Side-chain swaps in a nanobody designed against Cas2

The site on Cas2, a CRISPR-associated endoribonuclease from Methylococcaceae, posed a problem of mixed chemistry. Its helices presented basic side chains, acidic side chains and a few nonpolar ones, so a binder had to cover hydrophobic surface while accommodating charges of both signs. Nothing was tested at the bench, and all structures and effects on binding were model predictions.

Target sequence: MSHSKTYLICYDIRDPKRLRRVHRVTRDFATQVQFSVFEAALKQAELDELVSQLRDLIDPEVDCIGFYSLTPECQKIQLGKSAALNGLILV

Starting nanobody (VHH): QVQLVESGGGLVQAEGSLRLSCLVSGDLSGVRWMGWYRQAPGKQREFVARIFSDDDTDYADSVRGRFTISKDNSKKTLYLQMGSLQPEDTAVYYCRLVKRLTYWGQGTQVTVSS

Here is the predicted structure of the unmutated complex.
Amino acid sequence: MSHSKTYLICYDIRDPKRLRRVHRVTRDFATQVQFSVFEAALKQAELDELVSQLRDLIDPEVDCIGFYSLTPECQKIQLGKSAALNGLILV
Amino acid sequence: QVQLVESGGGLVQAEGSLRLSCLVSGDLSGVRWMGWYRQAPGKQREFVARIFSDDDTDYADSVRGRFTISKDNSKKTLYLQMGSLQPEDTAVYYCRLVKRLTYWGQGTQVTVSS
Repeated sequence: MSHSKTYLICYDIRDPKRLRRVHRVTRDFATQVQFSVFEAALKQAELDELVSQLRDLIDPEVDCIGFYSLTPECQKIQLGKSAALNGLILV
Repeated sequence: QVQLVESGGGLVQAEGSLRLSCLVSGDLSGVRWMGWYRQAPGKQREFVARIFSDDDTDYADSVRGRFTISKDNSKKTLYLQMGSLQPEDTAVYYCRLVKRLTYWGQGTQVTVSS
């Protein structure tokens, strides 16, 4: 049985319309931790679905999205008020 | 709980035209985009065209200028108008609908004879 792994998802999307679409998709799979930065616990099938959908949305010549696998033992240091982004809703 | 049924495929001569339809049934709330993909024998499925909920569109370079994607929300139908067809366009064409998950139709065969 495949287990969930933790991913940090970071993107830089150069167009406001594409950015909104990427954000809407990503928040269905992940929890926002900063603007354009998300954390997710995903099984492989969920990761594949997310990657497939995001690939459809970006312009690969100018946009980028990174997925970084985190170990369960990774150290996390967060400075400032990250909880404010949890209440932000893109319209 | 979304079902997609493609139709409109068939045999057509080179330089001809076809219009494909994809009838959507079930819950359409939250649809983000729909599109067409195609798969020729022995090849991987490839992107053809997509239309977003705001009517913005995207095309593969190989079909840009020849194919037009559109939708009719009142009929819950996605269309692909294919013009200037070439033998290389021969494939099974699939409708795709994306919400939280992706849904696919069964496909419709398009065959372009020279």

Residues were numbered sequentially along each chain, not by an antibody scheme. Every swap was in the binder, and each mutant was compared with the parent, meaning the best design up to that point.

1. F52L in CDR2 with R96V in CDR3 gave a poorer predicted binder. In the parent, binder F52 lay against target R21 and L57, while binder R96 made a salt bridge to target D56 and a hydrogen bond to target S52. The mutant could not be placed reliably, and loss of the ring could not be separated from loss of the charge.

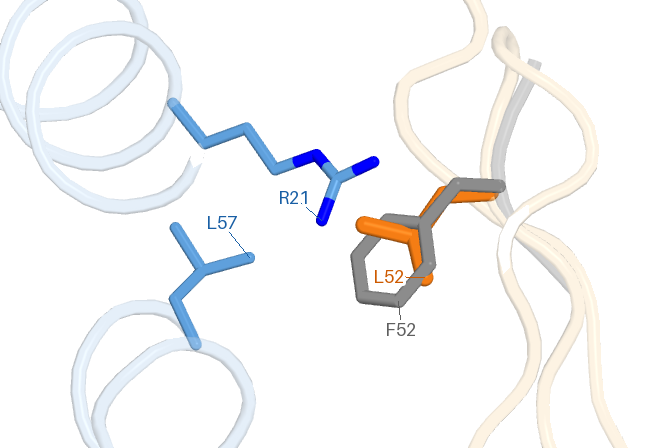
F52L laid onto the parent's pose near target R21 and L57, with the old side chain gray, the new one orange and target residues blue. Here and below, any dashes link polar atoms that lie close in one sampled model; a bond that most other predictions lack is treated as absent in the text.

2. R96A with V98T, both in CDR3, left the prediction about level, and the parent was kept. Alanine gave up the links to target S52 and D56, while threonine, similar in shape to valine, still rested on target Q53. The arginine's salt bridge appeared dispensable, at least in this pairing.

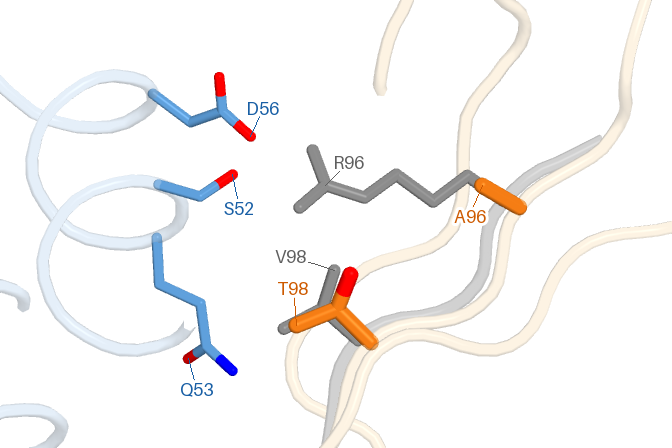
R96A and V98T beside target S52, Q53 and D56.

3. R50L with D56S, both in CDR2, came out behind in the prediction. Binder R50 had engaged both the carboxylate and the backbone of target D56, and binder D56 had paired with target R21. Removing these complementary charges together may have been costly, but no dependable pose emerged to show which mattered.

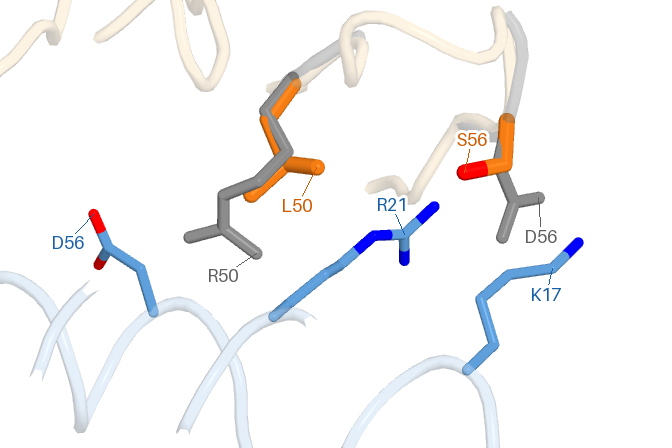
D56S and R50L laid onto the parent's pose, with target K17, R21 and D56.

4. W33T in CDR1 with F52Y in CDR2 was disfavored by the calculation. The broad indole of binder W33 had covered target V25, Q53 and L57, sharing the leucine with binder F52. Threonine offered much less surface, a plausible cause, though the mutant's placement was uncertain.

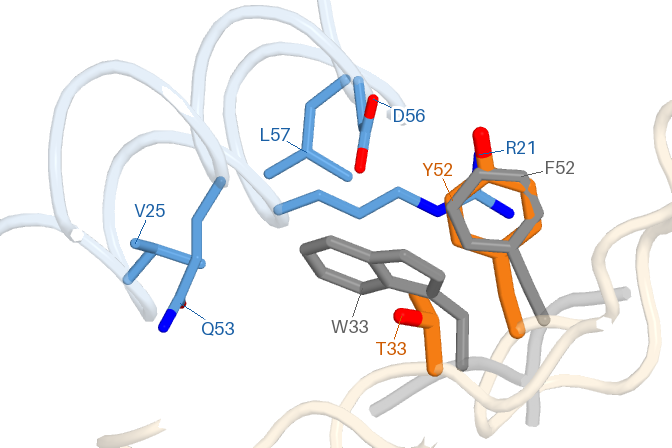
F52Y and W33T among target R21, V25, Q53, D56 and L57.

5. F52Y alone was predicted to be harmless, but was not adopted. Tyrosine lay against target R21 and L57 as phenylalanine had. This tolerance of the added hydroxyl pointed to W33T as the likelier liability in mutant 4.

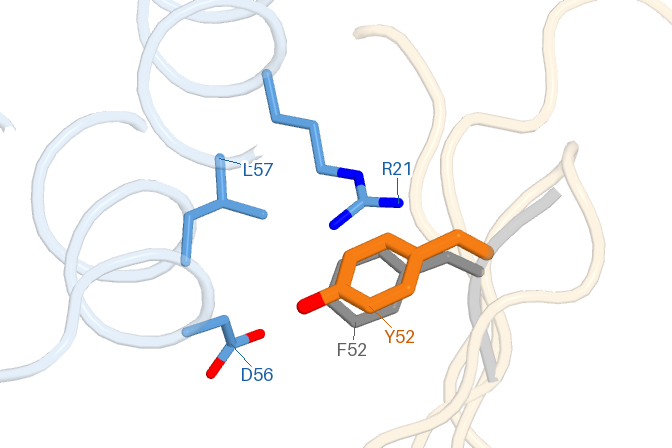
F52Y beside target R21, D56 and L57.

6. R100K in CDR3 left predicted affinity essentially unchanged, and the parent stayed. Lysine lost the arginine's contact with target F29 but preserved the positive charge and the backbone hydrogen bond to target Q53. The contact with that ring seemed to contribute little here.

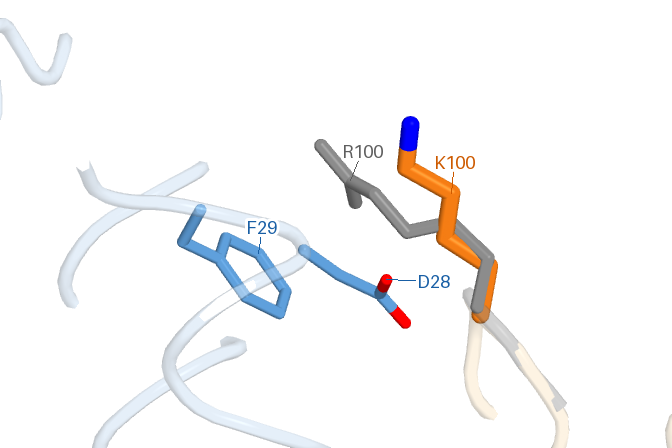
R100K near target D28 and F29.

7. With D56Y in CDR2 and T102I in CDR3, predicted affinity decreased sharply. Binder D56 had formed a salt bridge with target R21, and binder T102 had hydrogen-bonded to target E49 through both backbone and side chain. The swaps removed the charge and the threonine hydroxyl while adding bulk. No trustworthy complex resulted, and neither swap could be singled out.

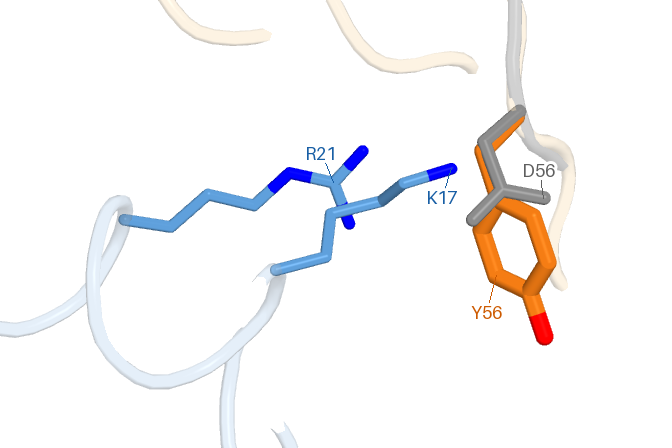
D56Y laid onto the parent's pose, near target K17 and R21.

8. R32N in CDR1 with D56G in CDR2 came out about even in the prediction and was not carried forward. Binder R32 had paired with target D28 but sat near the like charge of target R24. Neutral asparagine hydrogen-bonded to both and stayed against target V25. However, the hydrogen bond to target Q53 disappeared, glycine gave up the salt bridge to target R21, and binder W33 left target V25. Gains and losses may have cancelled.

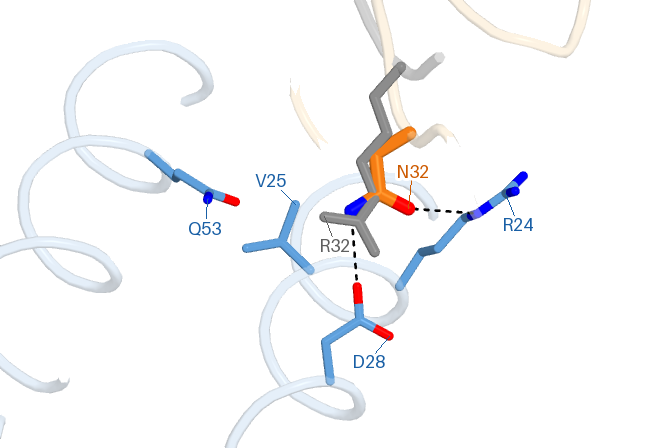
R32N among target R24, V25, D28 and Q53.

9. R50K in CDR2 was neutral in the calculation, so arginine was retained. Lysine kept the hydrogen bond to the backbone of target D56 without the salt bridge or close packing, which suggested that those interactions were not essential.

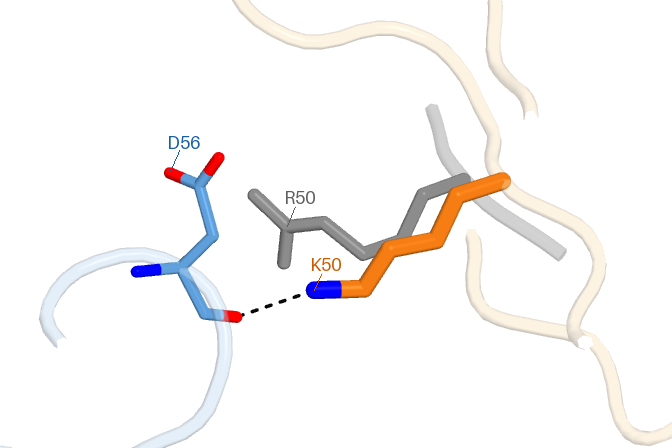
R50K beside target D56.

10. T102Y in CDR3 made a far poorer predicted binder. Threonine's short side chain had allowed both its hydroxyl and its backbone to reach target E49. Tyrosine, with its hydroxyl at the far end of a ring, probably could not reproduce that geometry, although the model settled on no reliable pose. A need for a small polar residue here would also fit mutant 7.

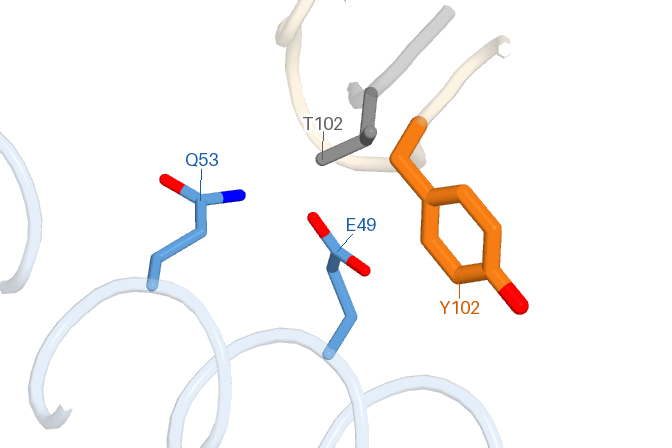
T102Y near target E49 and Q53.

11. D58A in CDR2 made no appreciable difference to predicted binding and was set aside. Neither aspartate nor alanine held a consistent contact with the target, so there was apparently little to lose.

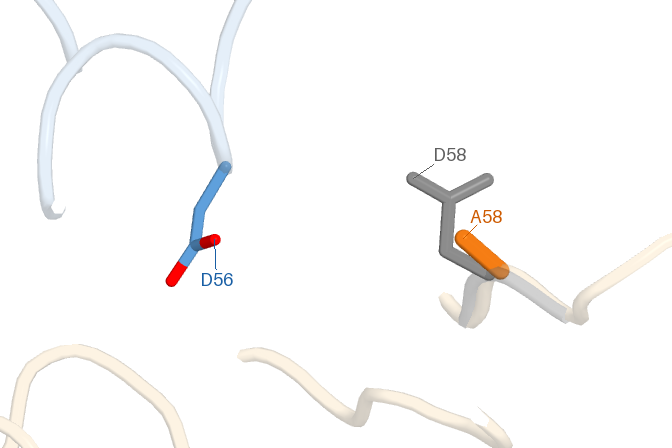
D58A with target D56.

12. D58E in CDR2 with L101H in CDR3 came out ahead in the prediction and became the parent. The longer glutamate just reached target R21 and D56, where aspartate had made no lasting contact. Histidine only brushed target E49 and Q53, as leucine had. These faint contacts did not explain the gain, and neither swap could be credited alone.

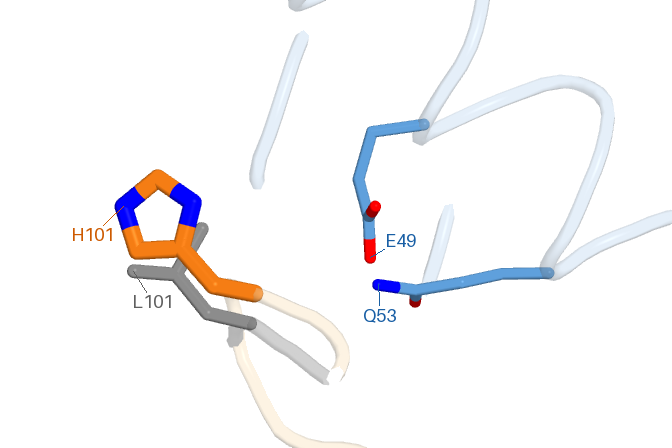
L101H near target E49 and Q53.

13. W33N in CDR1 with E58Y in CDR2 was strongly disfavored by the calculation. In the new parent, binder W33 lay across target V25, Q53, D56 and L57 and hydrogen-bonded to that aspartate, while binder E58 was peripheral. The mutant had no well-defined binding position. Replacing the indole with a small polar group echoed mutant 4, but E58Y may also have contributed.

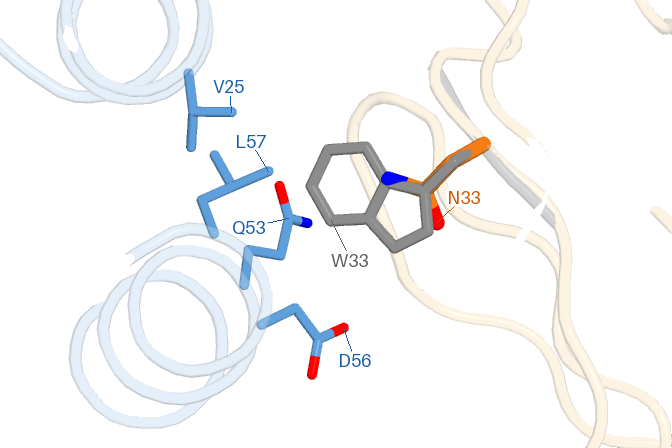
W33N laid onto the parent's pose, with target V25, Q53, D56 and L57.

14. R32Y in CDR1 increased predicted affinity and was carried forward. Arginine's salt bridge to target D28 had come with a positive charge close to target R24. Tyrosine instead hydrogen-bonded to target D28 and settled against target R24, V25 and Q53, probably trading repulsion for useful packing. Elsewhere, binder R100 gained contact with target D28, binder W33 lost contact with target V25, and binder W33 and framework Y37 lost their hydrogen bonds to target D56.

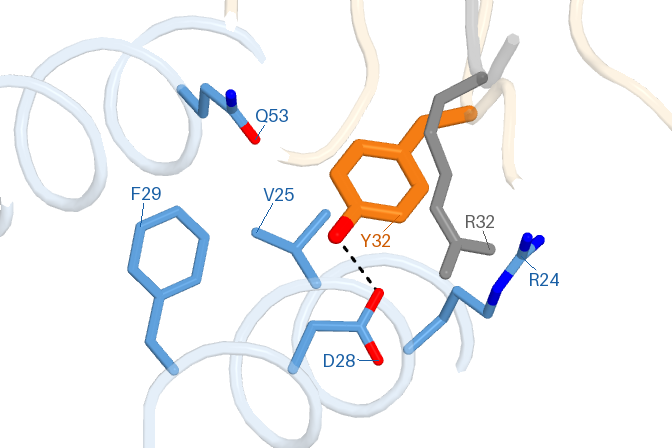
R32Y among target R24, V25, D28, F29 and Q53.

15. F52D in CDR2 was predicted to be very harmful. Aspartate formed a salt bridge with target R21, but the ring's packing against target R21 and L57 vanished, and binder D54 lost its own bridge to that arginine. Binder Y32 and W33 came off target Q53, and binder R50 now sat near the like charge of target R21. Renewed contact between binder Y37 and target D56 did not compensate. Nonpolar coverage seemed worth more here than another acid.

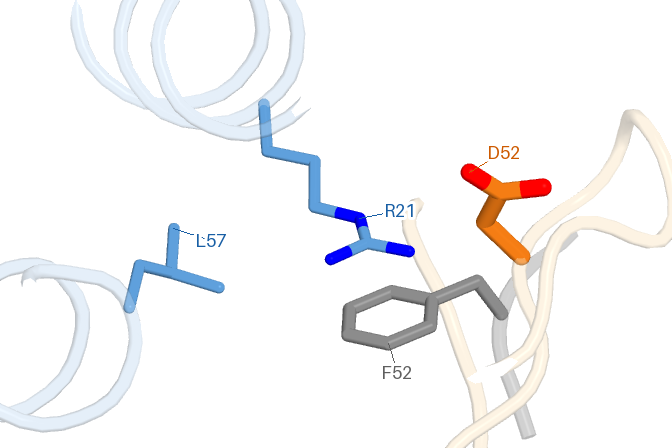
F52D beside target R21 and L57.

16. R100Q in CDR3 fell far behind the parent in the prediction. Glutamine preserved the packing against target D28 and F29 and the backbone-mediated hydrogen bonds with target D28 and Q53. What it lost was the salt bridge that arginine made to target E46 in this parent. Positive charge was therefore the likely requirement, consistent with the tolerance of lysine in an earlier parent.

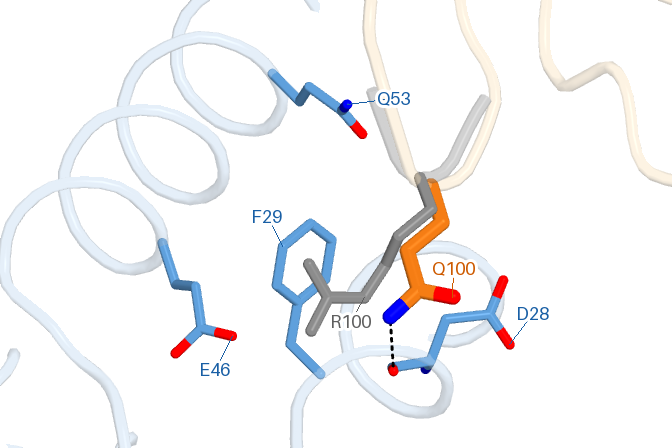
R100Q among target D28, F29, E46 and Q53.

17. V31I in CDR1 was neither favored nor disfavored by the calculation, and valine stayed. Valine had only grazed target R24, and isoleucine made no persistent contact, as might be expected at the margin of an interface.

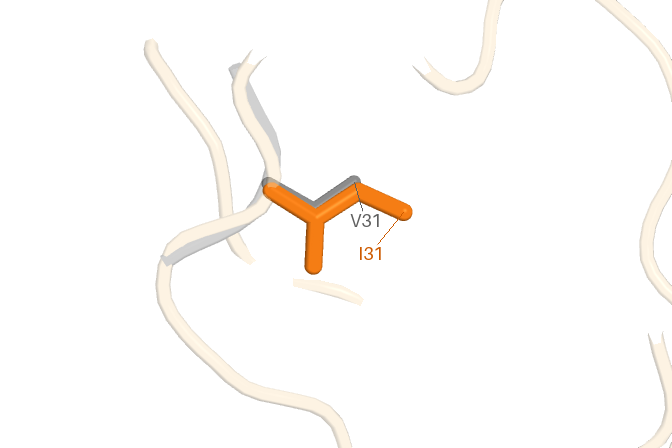
V31I, with no target residue close enough to be drawn.

18. W33Y in CDR1 with T57I in CDR2 gave a better predicted binder, which became the parent. Tryptophan had rested on target Q53, D56 and L57, whereas tyrosine only skimmed the latter two. Binder position 57 had no stable target contact before or after. The contacts did not account for the improvement, and neither swap was tried separately.

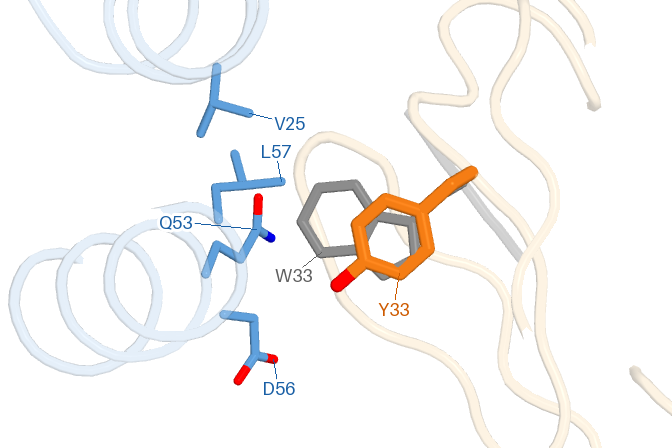
W33Y near target V25, Q53, D56 and L57.

19. F52W in CDR2 with R96Y in CDR3 greatly decreased predicted affinity, and the parent was kept. Tryptophan still lay against target R21 and L57, while tyrosine lost the salt bridge to target D56 and found no replacement. New packing of binder Y33 on target L57 and binder D56 on target R21 did not rescue the mutant. Since mutant 2 had tolerated losing the same bridge, poorly accommodated aromatic bulk at either position was a possible cause, though the parent had changed in between.

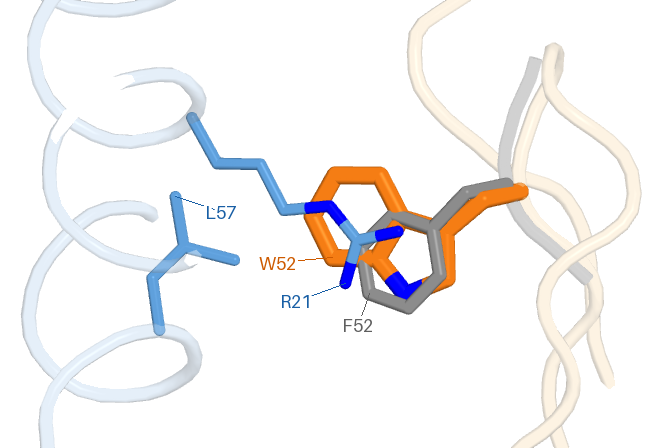
F52W beside target R21 and L57.

The best design overall was mutant 18, which carried R32Y, W33Y, T57I, D58E and L101H. It was a far better predicted binder than the starting nanobody, and its interface was modelled with confidence.

Final sequence: QVQLVESGGGLVQAEGSLRLSCLVSGDLSGVYYMGWYRQAPGKQREFVARIFSDDDIEYADSVRGRFTISKDNSKKTLYLQMGSLQPEDTAVYYCRLVKRHTYWGQGTQVTVSS

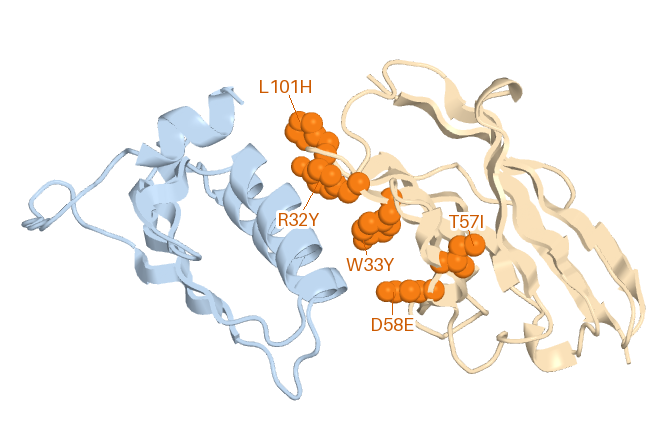
The whole final complex, with the target pale blue, the binder pale orange and the side chains that differ from the start as orange spheres.

Taken together, the predictions favored aromatic side chains over the target's nonpolar surface, with complementary charges around them. At binder position 32 they preferred tyrosine, which could lie against target R24, V25 and Q53 and hydrogen-bond to target D28 without charge repulsion. At binder position 52, phenylalanine or tyrosine suited target R21 and L57. An aromatic residue also seemed preferable at binder position 33, although that evidence came from paired swaps.

Among the polar contacts, the calculation most clearly favored a positive charge at binder position 100, opposite target E46, and the compact threonine at binder position 102, opposite target E49. In the final model, binder D54, D56 and E58 all paired with target R21, and binder D56 also reached target K17. Binder V98 and the backbone of binder K99 and R100 held target Q53. Binder R50 and R96 engaged target D56, though each had tolerated losing its salt bridge.

The swaps to avoid, according to the predictions, were an acid in place of the ring at binder position 52, loss of the charge at 100 and a bulky residue at 102, with small polar residues at 33 also suspect.